# Lab notebook: a nanobody against a DUF4830 domain-containing protein from Pseudomonadota

## The site

The target is a DUF4830 domain-containing protein from Pseudomonadota, and the binder is a nanobody. The site poses a chemical problem: a polar stretch of helix carrying an acidic residue lies beside a greasy strand, so one small binding surface has to satisfy both. Structures and outcomes here are computed, not measured; a prediction model expects these effects, and real binding may differ.

Target sequence: MKYLVATLLLMLLTSCASLPSPQQAAAADYGSYPSNYEQVVKAYYDNTLKDPSSAQYRDIALPKQFWLGNRFTGAQYGYMVCVTLNAKNSYGAYIGFQTDGLLIRDGVVIQYVPKGDWFGKQMC

Starting nanobody sequence: QVQLVESGGGSVQAGGSLRLSCAASGVTFSDYILGWFRQAPGKQREFVAAISGRTGRTYYADSVKGRFTITRDNAKNTMYLQMDSLKPEDTAVYYCNAYRFRRGQPPYAYWGQGTQVTVSS

In silico complex, binder last:
Amino acid sequence: MKYLVATLLLMLLTSCASLPSPQQAAAADYGSYPSNYEQVVKAYYDNTLKDPSSAQYRDIALPKQFWLGNRFTGAQYGYMVCVTLNAKNSYGAYIGFQTDGLLIRDGVVIQYVPKGDWFGKQMC
Amino acid sequence: QVQLVESGGGSVQAGGSLRLSCAASGVTFSDYILGWFRQAPGKQREFVAAISGRTGRTYYADSVKGRFTITRDNAKNTMYLQMDSLKPEDTAVYYCNAYRFRRGQPPYAYWGQGTQVTVSS
């Protein structure tokens, strides 16, 4: 019990992760370039939108090597795709075109960035 | 616990066909994006095909369009990759995967162990 509590406290104290320096980010492994990015994006929204059949894609930008910081898990490394789309909400109304970010690693979306906004910083 | 097991790999002459299977346990396919990836020696893992478990819409890499067909059988909890008109450049270890994204949860992809496909000229 005593050692389990101390171990849990140590894990909590180490839950904050350091963000990479520019040199660390430049040398990091970003995974494979997602040549299939348009299909990864469309498959993601097919799974996550309220009404995927209503989706209207205006633009799906080329993937850019990118990292996103999270103080609990550290940096996530991948390729950001900025996508501009419109779709219906759960009430059947179009919400208007917005640009989202999708961070892709090895063909999988690992982070959704709604409206391109990452903790107040515009990524898209 | 989610487990994915590939089968159906093997050796074939160029122009031949193979059918890969991916049997899943611990997952309801309708919640997942299901896919096939491949990795040739000395290369990075690359996308081959995907099917939305929710909508059934399919997606293919340009290099396999018209030759490969991804399908699913929800009753058997299995997805398939029919590979026709095989070329030597299709030689790779083929992996199936399943992933989903839920708000408030980290995304996670489940991967199979892989099955070898060898296409000889």

Both chains are numbered sequentially from their first residue, so the nanobody numbers follow no antibody scheme. On the target, the helical side offers Q39, K42, A43, Y44, D46 and N47, with L49 and P52 just beyond. The strand offers V108, V109, I110, Q111 and Y112. In the starting model, the nanobody's CDR2 lay over the helix and its CDR3 along the strand, while CDR1 reached A43 and N47. Each round below changed the working design, meaning the best one so far.

## Round 1: S52Y and T55A

Two CDR2 positions changed together, S52 to tyrosine and T55 to alanine. Binding affinity following S52Y and T55A turned out much lower in the prediction, and the working design stayed as it was. Before the change, S52 only grazed the target's D46 and N47, while T55 hydrogen-bonded to D46 and packed against it. The model could not place the variant reliably, so its new contacts cannot be read. Alanine has no hydroxyl with which to replace threonine's hydrogen bond, which may have contributed, but the pair does not show which change did the harm.

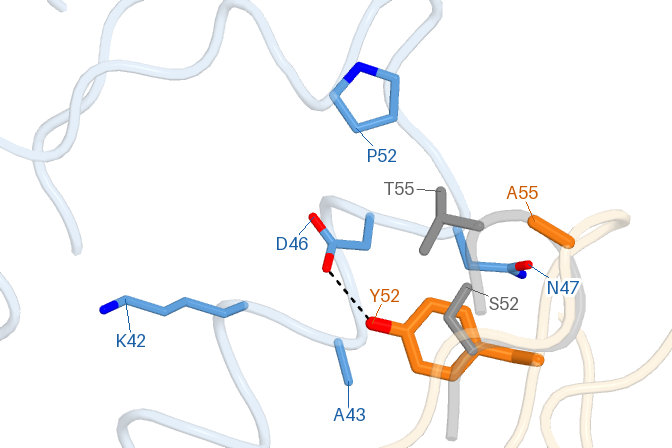
S52Y and T55A in close-up, with the old side chains in gray, the new ones in orange and the target's K42, A43, D46, N47 and P52 in blue. Only one of the repeated predictions is pictured each time, with dashes for its possible hydrogen bonds; some don't hold up in repeat predictions, and the text doesn't count them.

## Round 2: I33V and R54S

This round joined a CDR1 change, I33V, to a CDR2 change, R54S. Introducing I33V and R54S into the binder lowered its predicted affinity for the target by a large margin, so neither was kept. I33 had packed on the target's A43 and N47. R54 had hydrogen-bonded to the backbone of N47, L49 and K50 while packing on N47 and P52. No dependable pose came back. Serine is much shorter than arginine and uncharged, so it probably could not cover the same ground, though the share owed to I33V remains unknown.

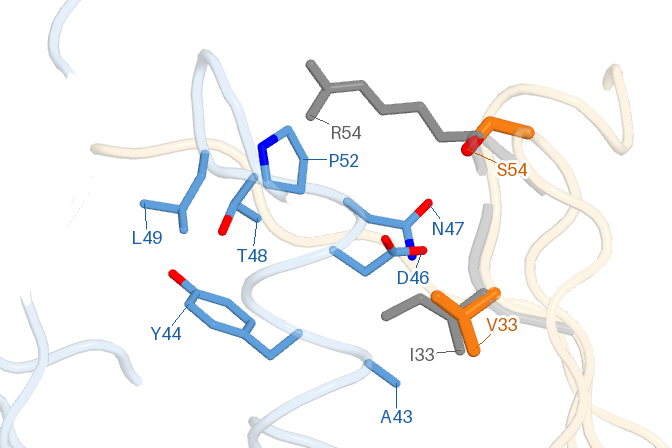
R54S and I33V in close-up, with the target's A43, Y44, D46, N47, T48, L49 and P52.

## Round 3: R100S and R103A

Two CDR3 arginines were replaced, R100 by serine and R103 by alanine. With R100S and R103A, predicted binding weakened greatly, and the working design was unchanged. The earlier contacts give little warning of this: R100 only brushed the target's N47, and R103 only brushed Y112. The variant's placement was too uncertain to show what replaced them. Removing two positive charges at once may matter near a target surface that includes D46 and D106, but that is a tentative reading, and the two changes were not separated.

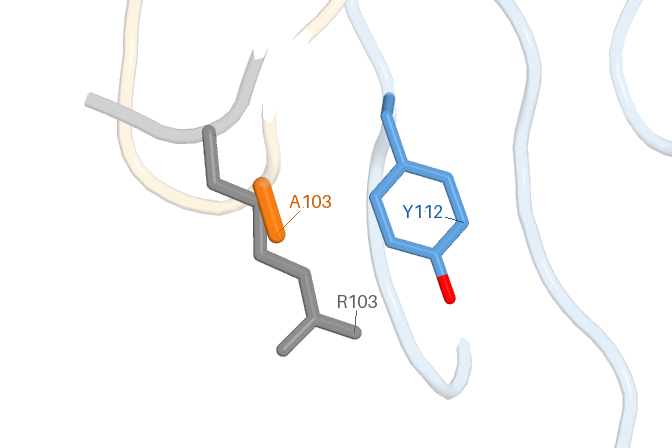
R103A in close-up, with the target's Y112.

## Round 4: R57K

R57, in CDR2, became lysine, a change that keeps the positive charge. Binding affinity following R57K turned out lower by prediction, a plain loss rather than a large one, and R57 stayed. The arginine had packed on the target's D46 and formed a salt bridge with it. Lysine could in principle pair with the same acid, but the model settled on no reliable pose. Arginine's broader charged group may hold an acidic partner more readily than lysine's single amine.

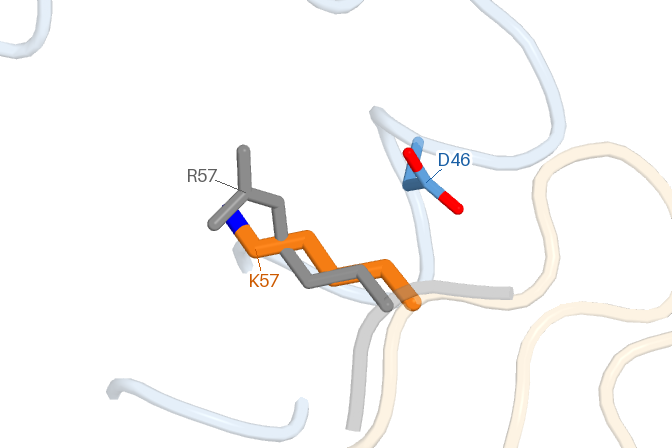
R57K in close-up, with the target's D46.

## Round 5: Y99D

In CDR3, Y99 was exchanged for aspartate. Introducing Y99D into the binder lowered its modelled affinity for the target severely, and the tyrosine was retained. Its ring had packed on the target's V108 and V109, two greasy strand residues. The variant had no trustworthy placement. The likely reason is simple: a small, negatively charged side chain is a poor substitute for an aromatic ring against valines.

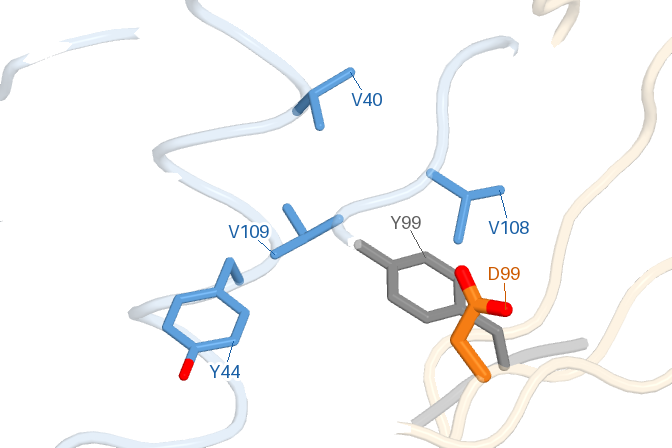
Y99D in close-up, with the target's V40, Y44, V108 and V109.

## Round 6: S30A

S30, in CDR1, lost its hydroxyl in a change to alanine. With S30A, predicted binding held steady, and the change was not carried forward. Serine had made only glancing contact with the target's N47, and alanine did the same. The hydroxyl apparently contributed little here, as might be expected of a side chain at the margin of the interface.

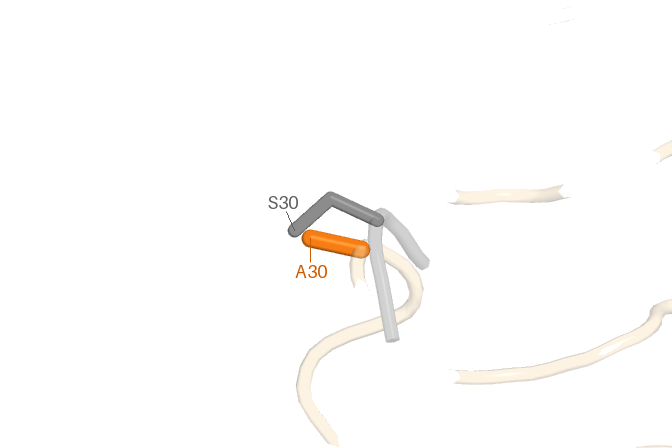
S30A in close-up, with no target residue close enough to be drawn.

## Round 7: R54Q

R54 was tested again, this time alone and with glutamine as the replacement. Binding affinity following R54Q turned out far lower in the model, so the arginine stayed. It had hydrogen-bonded to the backbone of the target's N47, L49 and K50 and packed on N47 and P52. Glutamine can also form hydrogen bonds, yet no confident arrangement emerged. It is shorter than arginine and carries no charge, and polarity alone was probably not enough. Unlike the earlier serine pair, this result belongs to position 54 by itself.

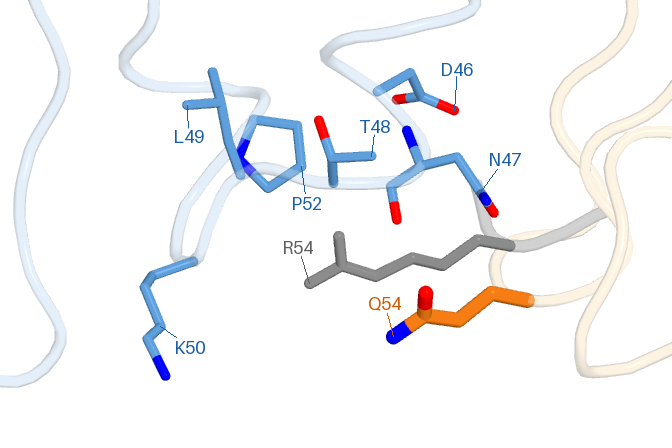
R54Q in close-up, with the target's D46, N47, T48, L49, K50 and P52.

## Round 8: R57K and A109N

Lysine returned at position 57, now together with A109N in CDR3. Introducing R57K and A109N into the binder raised its predicted affinity for the target, a plain gain, and the pair became the working design. K57 still packed on the target's D46, though without the salt bridge R57 had made. N109 only grazed V108, as A109 had, and Y60 lost its backbone hydrogen bond to Q39. These contacts do not explain the gain. Since R57K alone had been worse, adding A109N evidently made the difference in the lysine background; A109N without R57K was not tested.

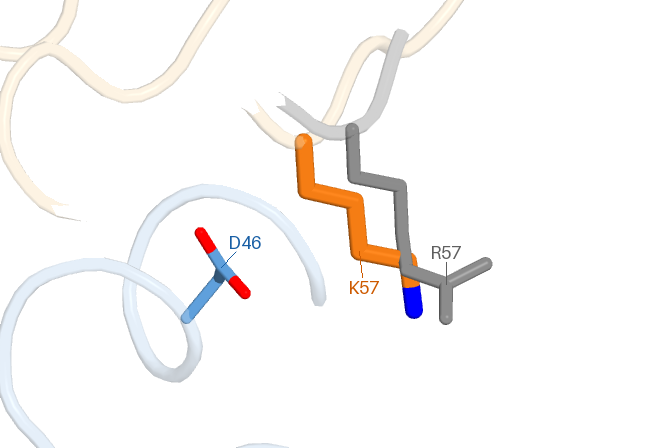
R57K in close-up, with the target's D46.

## Round 9: Y59D

Y59, in CDR2, was changed to aspartate. With Y59D, binding weakened drastically by prediction, and the working design kept its tyrosine. Y59 had packed on the target's Q39, K42 and A43, and its side chain had hydrogen-bonded to the backbone of K42. The variant could not be placed with confidence. Aspartate might have been attracted to K42's positive charge, but it is probably too small to replace the broad contact of an aromatic ring.

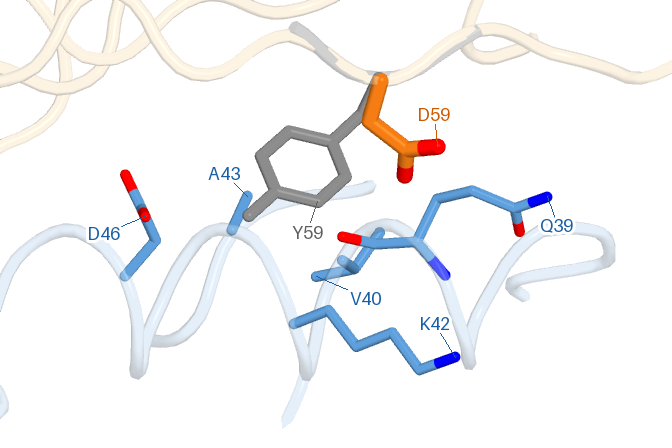
Y59D in close-up, laid onto the earlier design's pose, with the target's Q39, V40, K42, A43 and D46.

## Round 10: F101L

F101, in CDR3, gave way to leucine, one greasy side chain for another. Binding affinity following F101L turned out far higher in the prediction, and the change entered the working design. The phenylalanine had packed on the target's Y44, I110, Q111 and Y112. Leucine kept Y44, I110 and Q111, and exchanged Y112 for V109. Elsewhere, the binder's I33 gained packing on Y44. A smaller, branched side chain may suit this mixed patch better than a flat ring.

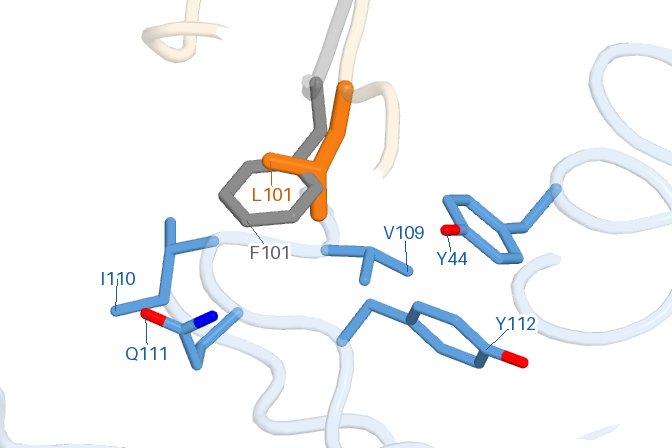
F101L in close-up, with the target's Y44, V109, I110, Q111 and Y112.

## Round 11: T55H

T55 in CDR2 was replaced by histidine. Introducing T55H into the binder lowered its computed affinity for the target by a large margin, and threonine remained. T55 had hydrogen-bonded to the target's D46 and packed on it. H55 still packed on D46 and added P52, but the hydrogen bond was gone. R54 also lost its bond to the backbone of D46, and R102 lost one to N47, while S52 gained one to N47. The bulkier ring probably disturbed a place that suits a small side chain.

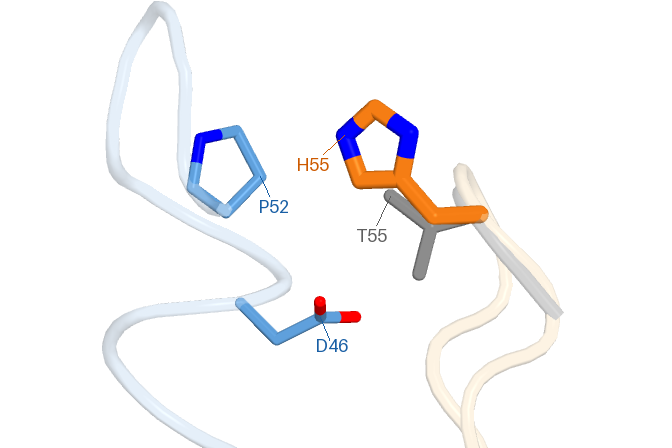
T55H in close-up, with the target's D46 and P52.

## Round 12: L101M

The leucine at position 101 was exchanged for methionine, which is also greasy but unbranched. With L101M, predicted binding weakened plainly, and L101 stayed. Both side chains packed on the same target residues: Y44, V109, I110 and Q111. Around them, R102 lost a hydrogen bond to N47 and R103 its packing on P114, while S52 gained a bond to N47 and P107 gained packing on I110. The contacts at 101 do not explain the loss; methionine's greater flexibility is one possibility.

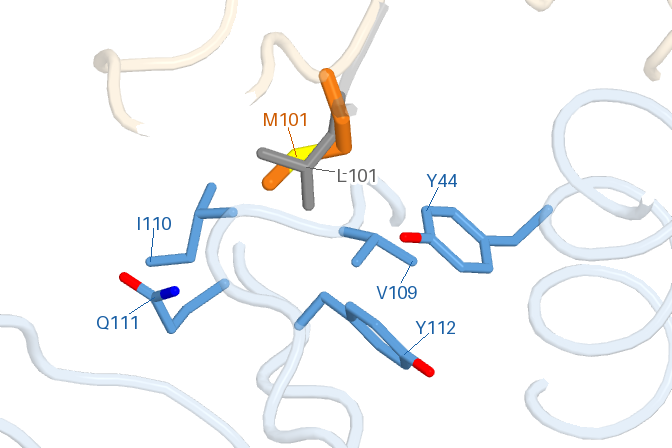
L101M in close-up, with the target's Y44, V109, I110, Q111 and Y112.

## Round 13: D31L

D31, in CDR1, changed from an acid to a greasy leucine. Binding affinity following D31L turned out about the same by prediction, and the change was not adopted. The residue's backbone had hydrogen-bonded to the target's N47, and it still did. That may be why so drastic a swap of side chain cost so little. R102 and R103 lost the same contacts as in the methionine round, here without a predicted penalty, so those losses alone are weak evidence of harm.

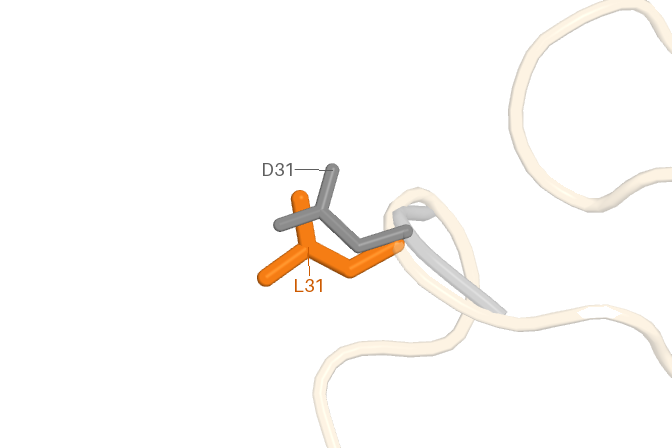
D31L in close-up, with no target residue close enough to be drawn.

## Round 14: T55Y

T55 was changed once more, now to tyrosine, which also carries a hydroxyl. Introducing T55Y into the binder lowered its expected affinity for the target severely, so threonine stayed. Y55 packed on the target's D46 and P52 but made no hydrogen bond to D46. R54 again lost its bond to the backbone of D46. A hydroxyl was evidently not sufficient, and the larger ring was probably too big for this place, as histidine's may have been.

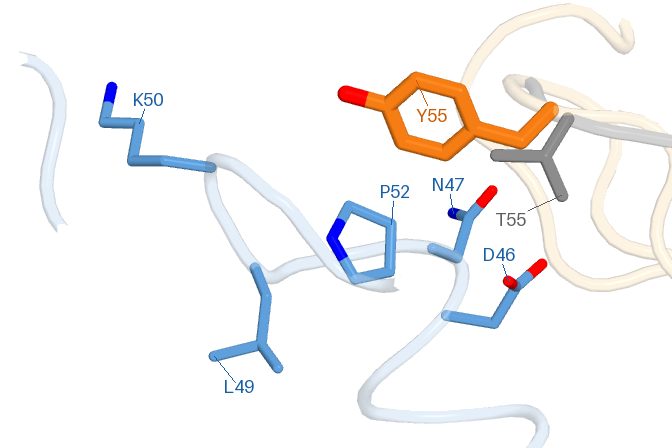
T55Y in close-up, with the target's D46, N47, L49, K50 and P52.

## Round 15: P107L

P107, in CDR3, became leucine. With P107L, predicted binding improved plainly, and the leucine joined the working design. The proline had held no steady contact with the target in that design, whereas L107 packed on I110. Nearby, N109 now packed on V108, while Y59 lost its hydrogen bond to the backbone of K42. The gain fits a greasy side chain meeting a greasy strand residue.

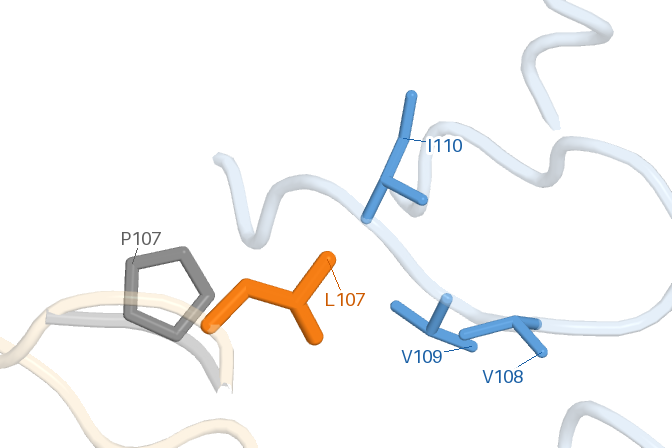
P107L in close-up, with the target's V108, V109 and I110.

## Round 16: D31S and N97I

Two changes came together, D31S in CDR1 and N97I in CDR3. Binding affinity following D31S and N97I turned out lower in the model, a plain loss, and neither was kept. The backbone hydrogen bond from position 31 to the target's N47 disappeared, leaving S31 with a slight touch. I97 grazed V108 much as N97 had. R45 also lost its backbone bond to S32, while Y59 regained one to the backbone of K42. The lost backbone bonds may account for the result, but the pair does not reveal which change was responsible.

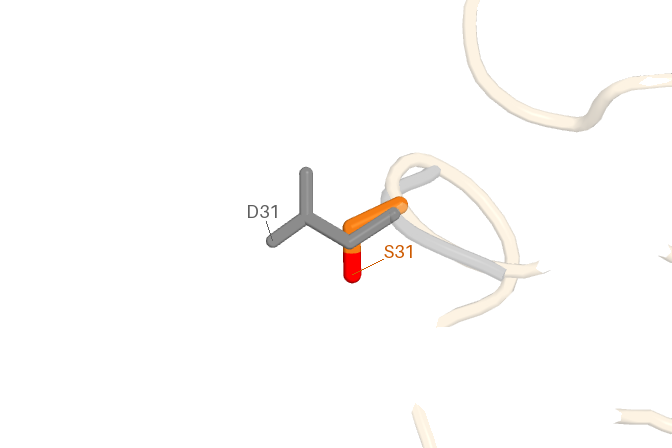
D31S in close-up, with no target residue close enough to be drawn.

## The best design

The best design was the one that emerged from the P107L round. It carries R57K, A109N, F101L and P107L, and its predicted binding is far stronger than that of the starting nanobody.

Best nanobody sequence: QVQLVESGGGSVQAGGSLRLSCAASGVTFSDYILGWFRQAPGKQREFVAAISGRTGKTYYADSVKGRFTITRDNAKNTMYLQMDSLKPEDTAVYYCNAYRLRRGQPLYNYWGQGTQVTVSS

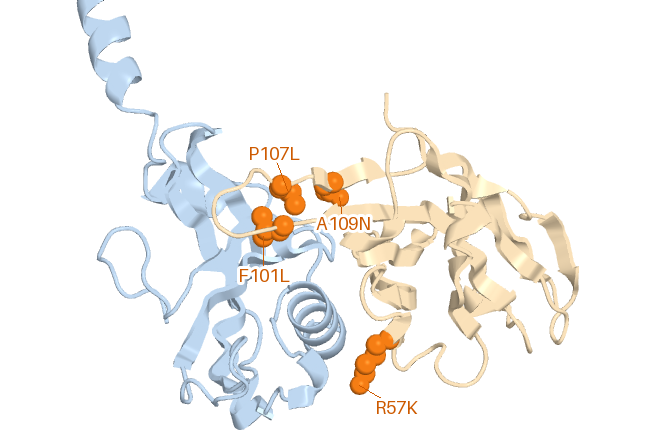
The whole complex, target in pale blue and binder in pale orange, with the side chains that differ from the start shown as orange spheres.

## What this target wants from a binder

The predictions favor a polar CDR2 over the helix and a greasy CDR3 along the strand. At 54 they favor arginine, whose long side chain hydrogen-bonds to the target's backbone around N47; glutamine failed there alone, and serine failed in a pair. At 55 they favor small threonine, bonded to D46. Histidine and tyrosine were both much worse, and alanine was tested only beside S52Y. Position 57 wants a positive charge near D46, but lysine paid off only in company with N109.

Aromatic rings are favored at 59, against Q39, K42 and A43, and at 99, against V108 and V109; aspartate was very poor at either place. At 101, leucine did better than phenylalanine or methionine, so greasiness alone is not the whole requirement. Leucine at 107 adds packing on I110.

At 31, the backbone bond to N47 seems to matter more than the side chain, since leucine was tolerated, though the serine result is clouded by N97I. Position 30 appears indifferent to losing its hydroxyl. R100 and R103 are best left alone until each is tested singly. Above all, the predictions advise against acids where rings meet the target, bulk at 55, and shortening R54.